# Nanobody design against a DOMON-like domain

The target is a DOMON-like domain-containing protein from Synechococcaceae.

Target sequence: MEPQLQPEAQSFTLVPFRSAPATPDHPTADPCLPGLSLTGFIQRLGPELRIHYCLRAPLAELLVPPPAQQPQRCDGLWMHTCLEAFLAVEGDDRYWEINLSPSGDWNVYRLEGYRLGLTPEASVRALPFLSQQSPQQLELAFHCHLPPPLAAAASVQVGISAVIEHRGGALSTWALDHPGPEADFHRREGFLLRI

Starting nanobody, numbered sequentially: QVQLVESGGRLVQTGGSLRLSCAASGDIDDDYYMGWFRQAPGKEREFVAAISLKGGSTYYADSVAGRFTISRDNAKNTVALQMNSLKPEDTAIYYCAAFWHHDGGRGFAYWGQGTQVTVSS

Here is the predicted structure of the unmutated complex.
Amino acid sequence: MEPQLQPEAQSFTLVPFRSAPATPDHPTADPCLPGLSLTGFIQRLGPELRIHYCLRAPLAELLVPPPAQQPQRCDGLWMHTCLEAFLAVEGDDRYWEINLSPSGDWNVYRLEGYRLGLTPEASVRALPFLSQQSPQQLELAFHCHLPPPLAAAASVQVGISAVIEHRGGALSTWALDHPGPEADFHRREGFLLRI
Amino acid sequence: QVQLVESGGRLVQTGGSLRLSCAASGDIDDDYYMGWFRQAPGKEREFVAAISLKGGSTYYADSVAGRFTISRDNAKNTVALQMNSLKPEDTAIYYCAAFWHHDGGRGFAYWGQGTQVTVSS
Repeated sequence: MEPQLQPEAQSFTLVPFRSAPATPDHPTADPCLPGLSLTGFIQRLGPELRIHYCLRAPLAELLVPPPAQQPQRCDGLWMHTCLEAFLAVEGDDRYWEINLSPSGDWNVYRLEGYRLGLTPEASVRALPFLSQQSPQQLELAFHCHLPPPLAAAASVQVGISAVIEHRGGALSTWALDHPGPEADFHRREGFLLRI
Repeated sequence: QVQLVESGGRLVQTGGSLRLSCAASGDIDDDYYMGWFRQAPGKEREFVAAISLKGGSTYYADSVAGRFTISRDNAKNTVALQMNSLKPEDTAIYYCAAFWHHDGGRGFAYWGQGTQVTVSS
């Protein structure tokens, strides 16, 4: 028996958030880069999560940190280009946020409820990653050993999102869906995948 | 509940320096960031710099790294942006913001009214 059966990977496509026209309460306008696309796939192998992102764009029009020599746990990665995943179990108010910079710097947070109780997830001590870059494409992948409550669950709800920094410093926000009037990756309605 | 007031925007010559200040009224949770965004005419608003209220870590856009320095002033509710080696491309309205972890500067941020910085050639 040479071939191994692999759990089916689920592909995804992210869509950009489009804000309403600027007002005094919402002065930010959306950056525009024609042809930018964000896709990937996700799979779960027992207690291990794997996500692969593929960003297609002329990367000269984006700001992409190069791979770090010593990737570290960091806060604030989303202020620059940052690939993300959100993990939850139905019926549990807790959820987890994974952040990955193209540099390999990372974090995993636990939240106790919608935007409440943000703390680093101590059970995750590393986020192994690979990156590959050409002038027209950035690929990032990571593996994460799931925190115990997620590893024990038969089904994990997943949201996938990204922040993309454009030349000039403007940010665009991407997700599986944007269920509210604001870009808000933390809304459980946007955790549309099951693994 | 939080109000942000910027000050210090003015006309300066290329190569000059300018310091912006932002004062916050009200309580801001220490898992917030304070920082600056800017918008030039006909362009989208862009990130400039931020400082973490919890740990004091600083973050900069590539276009300003090495030229601008963000800091908290003597009061914890005040953030300053020291802008050196100014270029005409730095001309913009500069907005102070206080934003929660991972808001991307949208929807869950407090914004100031903006202060104009103009850099002449």

All structures and effects on binding described here are computational predictions, not measurements.

## CDR3 position 101

Step 1, H101I in the binder's CDR3, is predicted to destabilize the complex greatly. The histidine hydrogen-bonds to the target's W78 and E97 and packs against both, as well as Y109 and L118. Isoleucine cannot make side-chain hydrogen bonds, and the variant has no reliable bound structure.

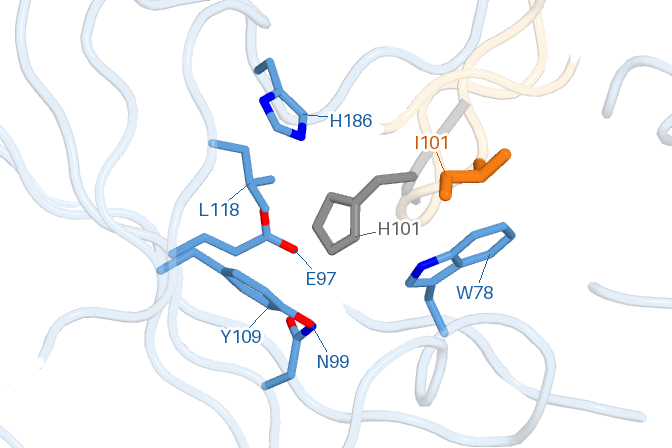
H101I near target W78, E97 and Y109, with the old side chain gray, the new one orange and target residues blue. The close-ups each come from a single predicted structure, whose polar contacts are dashed; the text counts only contacts that most of the models share.

With H101D in step 2, the nanobody is predicted to bind much more weakly. Its placement is again uncertain. Aspartate is polar, but it lacks the ring and would probably bring a negative charge close to the target's E97.

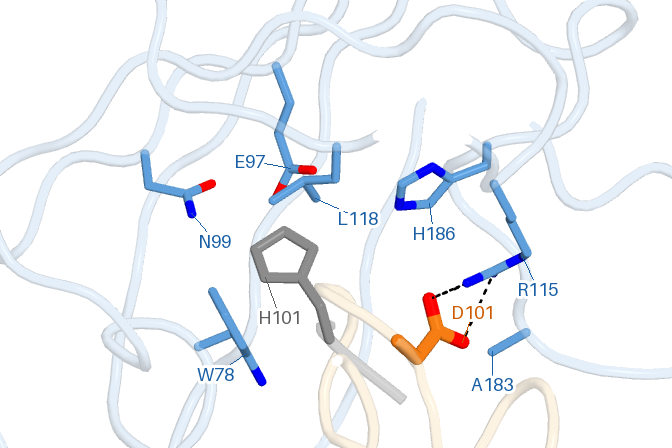
H101D near target W78, E97 and L118.

## CDR2 and CDR1 beside the target's G76 and M79

Step 3 makes Y59F in CDR2, which is predicted to stabilize the complex. The tyrosine hydrogen-bonds to the backbone of target D75 and packs on D75, G76 and M79. Phenylalanine keeps only the G76 and M79 contacts. The gain is not obvious from this, though the hydroxyl may cost more to strip of water than its bond repays. This variant becomes the incumbent, the best design so far, on which the next mutation is made.

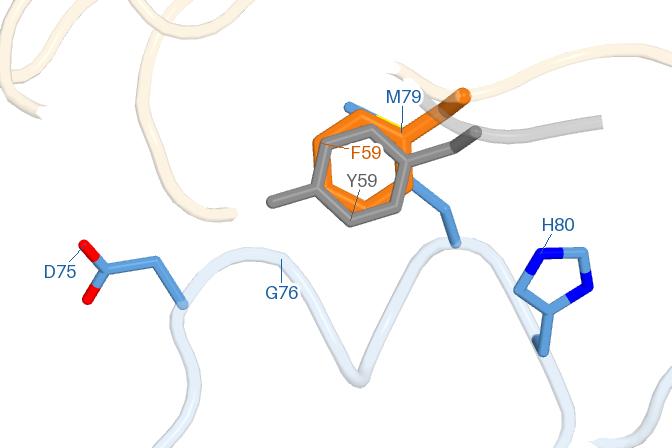
Y59F near target D75, G76 and M79.

In step 4, Y33F in CDR1 leaves predicted binding about the same. The ring gives up a hydrogen bond to the target's G76 backbone, but packs on G76 while staying against W78 and M79. Elsewhere, binder D103 gains contact with target F185. The hydroxyl seems dispensable, but the incumbent keeps Y33.

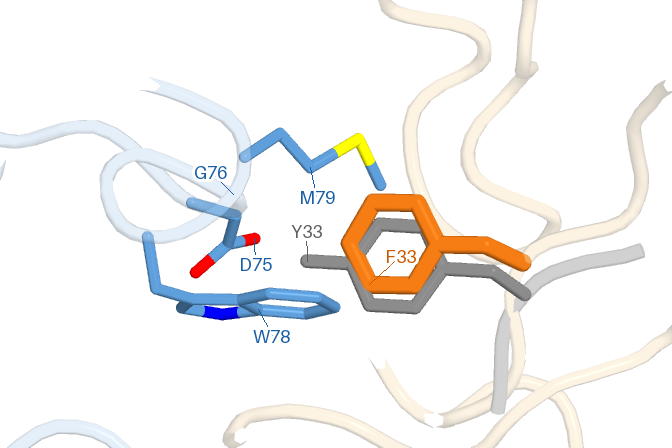
Y33F near target G76, W78 and M79.

## CDR3 positions 100 to 104

Step 5 tries H101Y, and the variant is predicted to bind far worse. No dependable binding arrangement emerges. Tyrosine offers both a ring and a hydrogen-bonding group, but may be too long for the space histidine occupies among target W78, E97 and Y109.

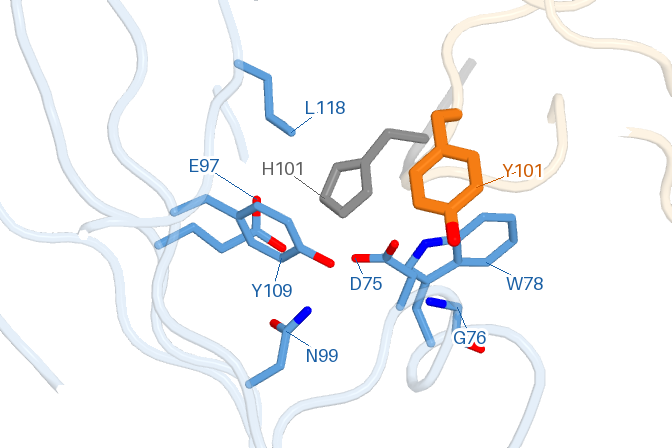
H101Y near target W78, E97 and Y109.

The step 6 mutation, W100F, is predicted to weaken binding. Tryptophan lies against the target's L111, R115 and H186, whereas phenylalanine reaches only R115 and H186. The larger ring system is probably needed to cover the leucine, and W100 stays.

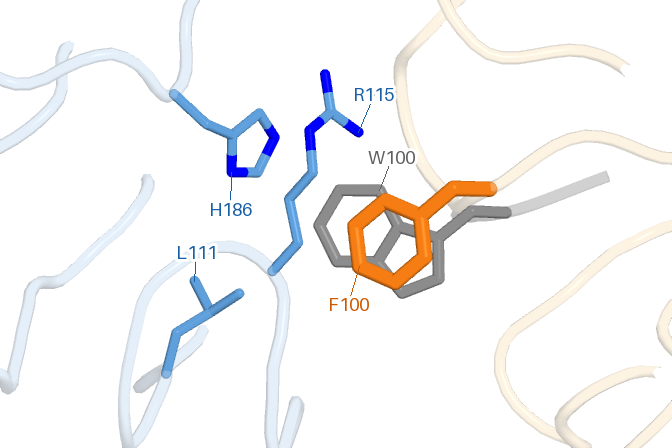
W100F near target L111, R115 and H186.

H101T, in step 7, is predicted to destabilize the complex severely. The nanobody again cannot be placed with confidence. Hydrophobic, acidic, larger aromatic and small polar replacements all fare badly, suggesting that the site around target E97 needs histidine's particular combination of shape and hydrogen bonding.

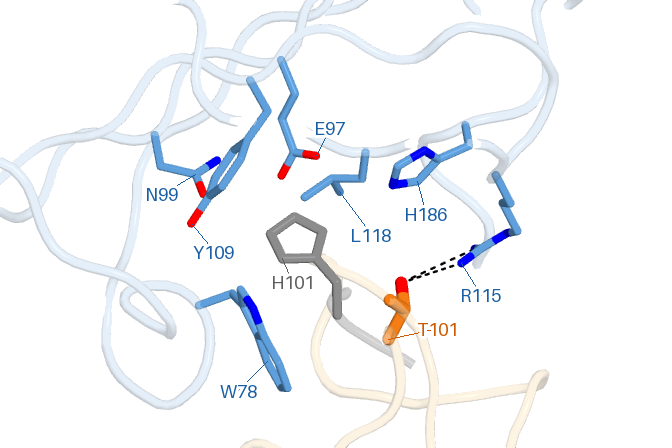
H101T near target W78, E97 and Y109.

Step 8 introduces G104V, and the nanobody is predicted to bind much more tightly. Glycine has no consistent contact with the target, while valine packs against its V163, T173 and F185. The branched side chain likely buries a largely hydrophobic patch that was going unused. Although binder H101 loses its packing on target W78, this is the new incumbent.

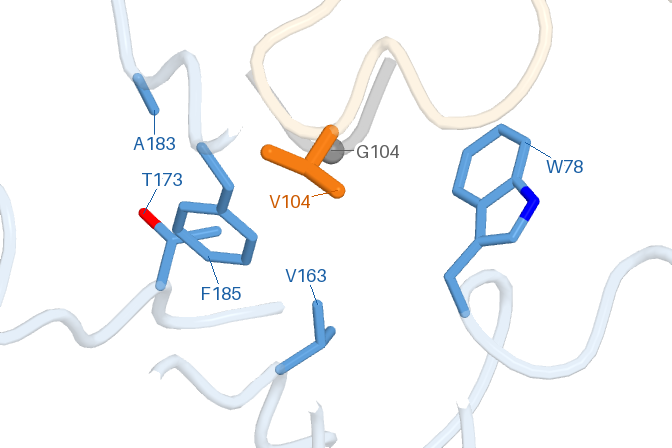
G104V near target V163, T173 and F185.

## CDR3 and CDR1 around the target's E182, R115 and W78

For F108N in step 9, predicted stability is essentially unchanged. The phenylalanine rests on target R115, E182 and D184, while asparagine only grazes R115. A ring against these charged residues apparently contributes little. The incumbent retains F108.

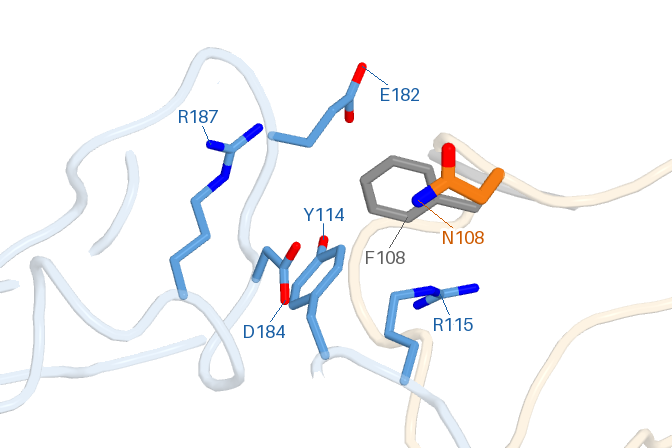
F108N near target R115, E182 and D184.

Step 10 combines D103Q/G105S, and the pair is predicted to bind worse. In the incumbent, D103 merely brushes target W78, and G105 brushes A183. Glutamine makes only marginal contact with W78 and R115, while serine packs against and hydrogen-bonds to target E182. Binder H102 also loses its packing on target H186. Removing the charge or the flexible glycine could disturb the loop, but the two effects cannot be separated.

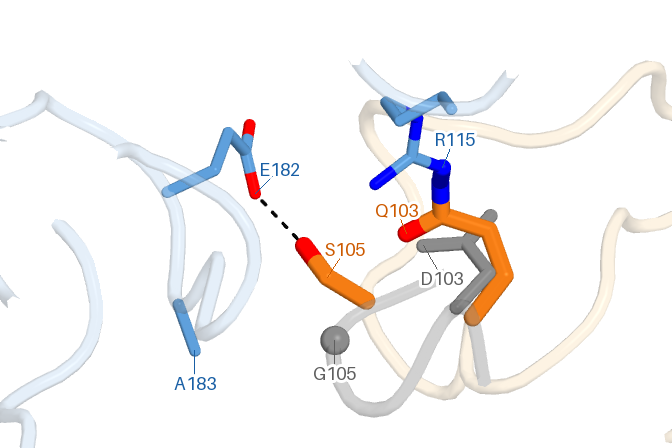
D103Q/G105S near target R115, E182 and A183.

In step 11, Y33N/G107R is predicted to destabilize the complex. Asparagine keeps contact with target M79 but loses the W78 packing and the bond to the G76 backbone. Arginine packs on target E182, which glycine hardly reaches, and hydrogen-bonds to S19. Binder K54, H101 and V104 also gain contacts, with target L118, W78 and L171 respectively. Losing the ring at 33 may outweigh these additions, though neither mutation is tested alone.

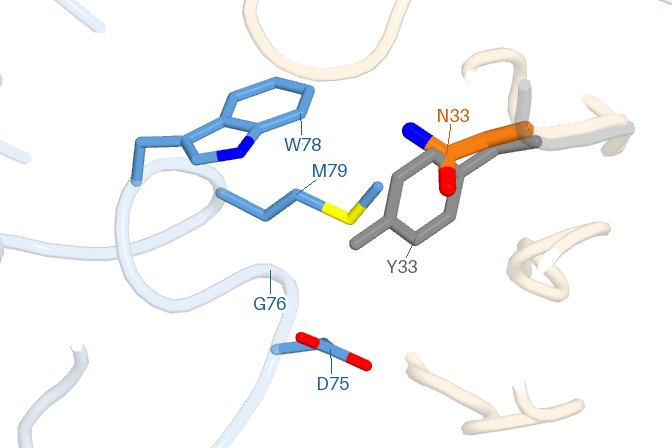
Y33N near target G76, W78 and M79.

Step 12 pairs F99I/D103Y, giving a variant predicted to bind far more weakly. F99 spans target W78 and M79, but isoleucine contacts only W78. Tyrosine at 103, like aspartate, scarcely meets W78. Binder H101 gains a backbone hydrogen bond to W78, and binder F108 loses contact with target E182. Poorer coverage of M79 is one plausible cause, but the bulky tyrosine could also be responsible.

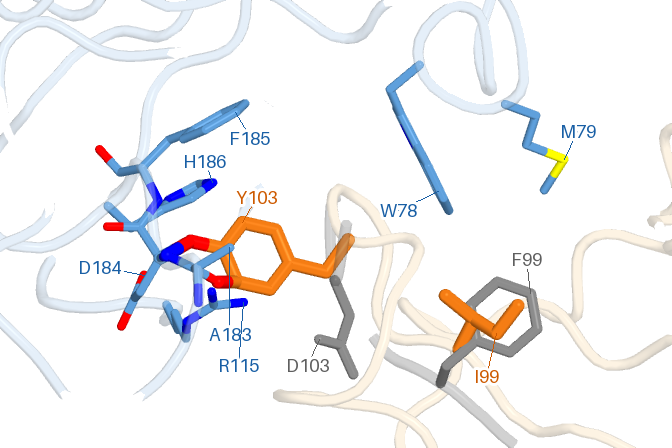
F99I/D103Y near target W78, M79 and R115.

G107Y, the mutation in step 13, has no clear effect on predicted binding. Tyrosine packs against target F17, H26 and E182, where glycine only skims E182. There is room for a large side chain, but the added contacts bring no evident benefit, and the mutation is not kept.

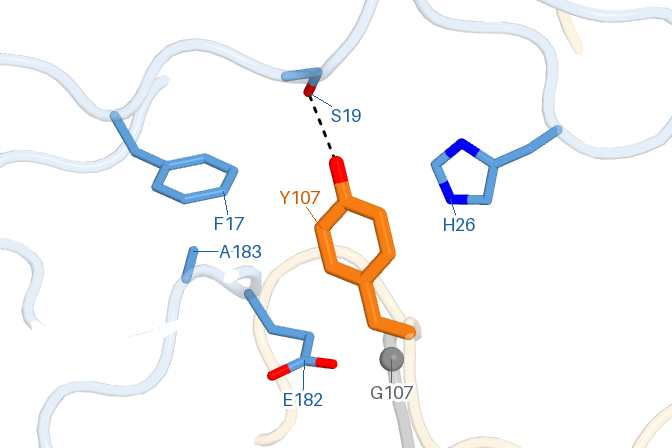
G107Y near target F17, H26 and E182.

Step 14 makes H102S/G107Q, which is predicted to bind more tightly. H102 packs among target W78, E84, F86, E97, F185 and H186, hydrogen-bonding to E84, E97 and H186. Serine keeps only the packing and bond with H186. Glutamine at 107 settles against target E182, while binder F108 loses E182 and D184. Histidine may have been crowded in its pocket, but the contacts do not establish this, and neither mutation can be credited alone. Both enter the incumbent.

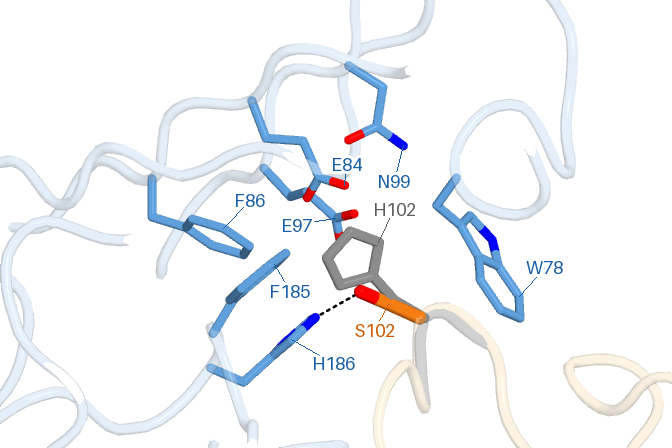
H102S near target E84, E97, F185 and H186.

## CDR1 positions 32 and 33

In step 15, Y32N/Y33R is predicted to destabilize the complex greatly. Y32 only just reaches target R115, whereas Y33 packs on target G76, W78 and M79 and bonds to the G76 backbone. The variant has no trustworthy bound structure. A charged arginine probably suits this nonpolar surface poorly, although Y32 might also support the loop's shape.

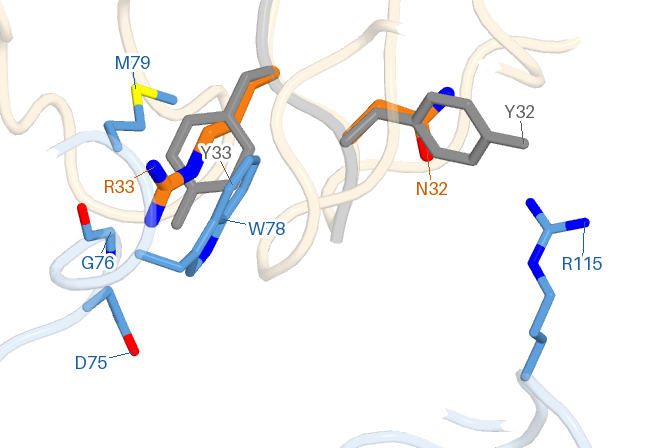
Y32N/Y33R laid onto the earlier design's pose, near target G76, W78, M79 and R115.

## What the target wants from a binder

The best design carries Y59F/H102S/G104V/G107Q. It is predicted to bind far better than the starting nanobody, with a confidently modelled interface.

Final sequence: QVQLVESGGRLVQTGGSLRLSCAASGDIDDDYYMGWFRQAPGKEREFVAAISLKGGSTFYADSVAGRFTISRDNAKNTVALQMNSLKPEDTAIYYCAAFWHSDVGRQFAYWGQGTQVTVSS

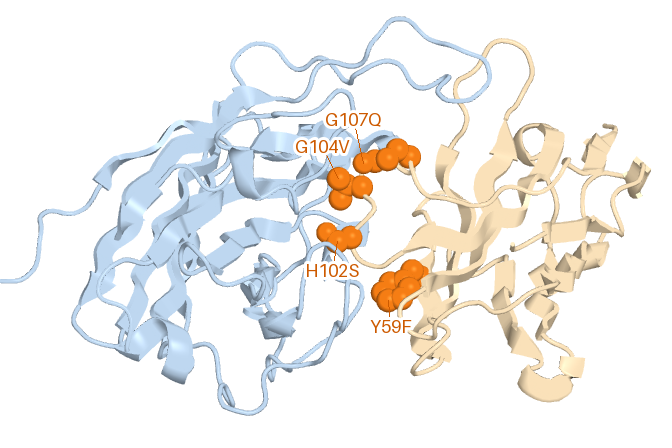
The final complex, with the target pale blue, the binder pale orange and side chains that differ from the start as orange spheres.

In CDR3, the predictions favor histidine at 101, bonded to target E97 and packed against Y109 and L118. They also favor tryptophan at 100, reaching target L111, and a compact hydrophobic residue at 104. Valine there gives the largest predicted gain and ends up against target T173, A183 and F185. Serine at 102, bonded to target H186, is favored together with glutamine at 107.

Around the target's M79, the predictions favor aromatic binder residues: phenylalanine at 59, tyrosine or phenylalanine at 33 and, less certainly, phenylalanine at 99. Binder positions 107 and 108 appear more tolerant.

The predictions argue against replacing H101 or shrinking W100. Paired mutations also counsel caution about removing the rings at 33 and 99 or changing D103 and G105. An extra contact or hydrogen bond is not enough by itself to improve predicted binding to this target.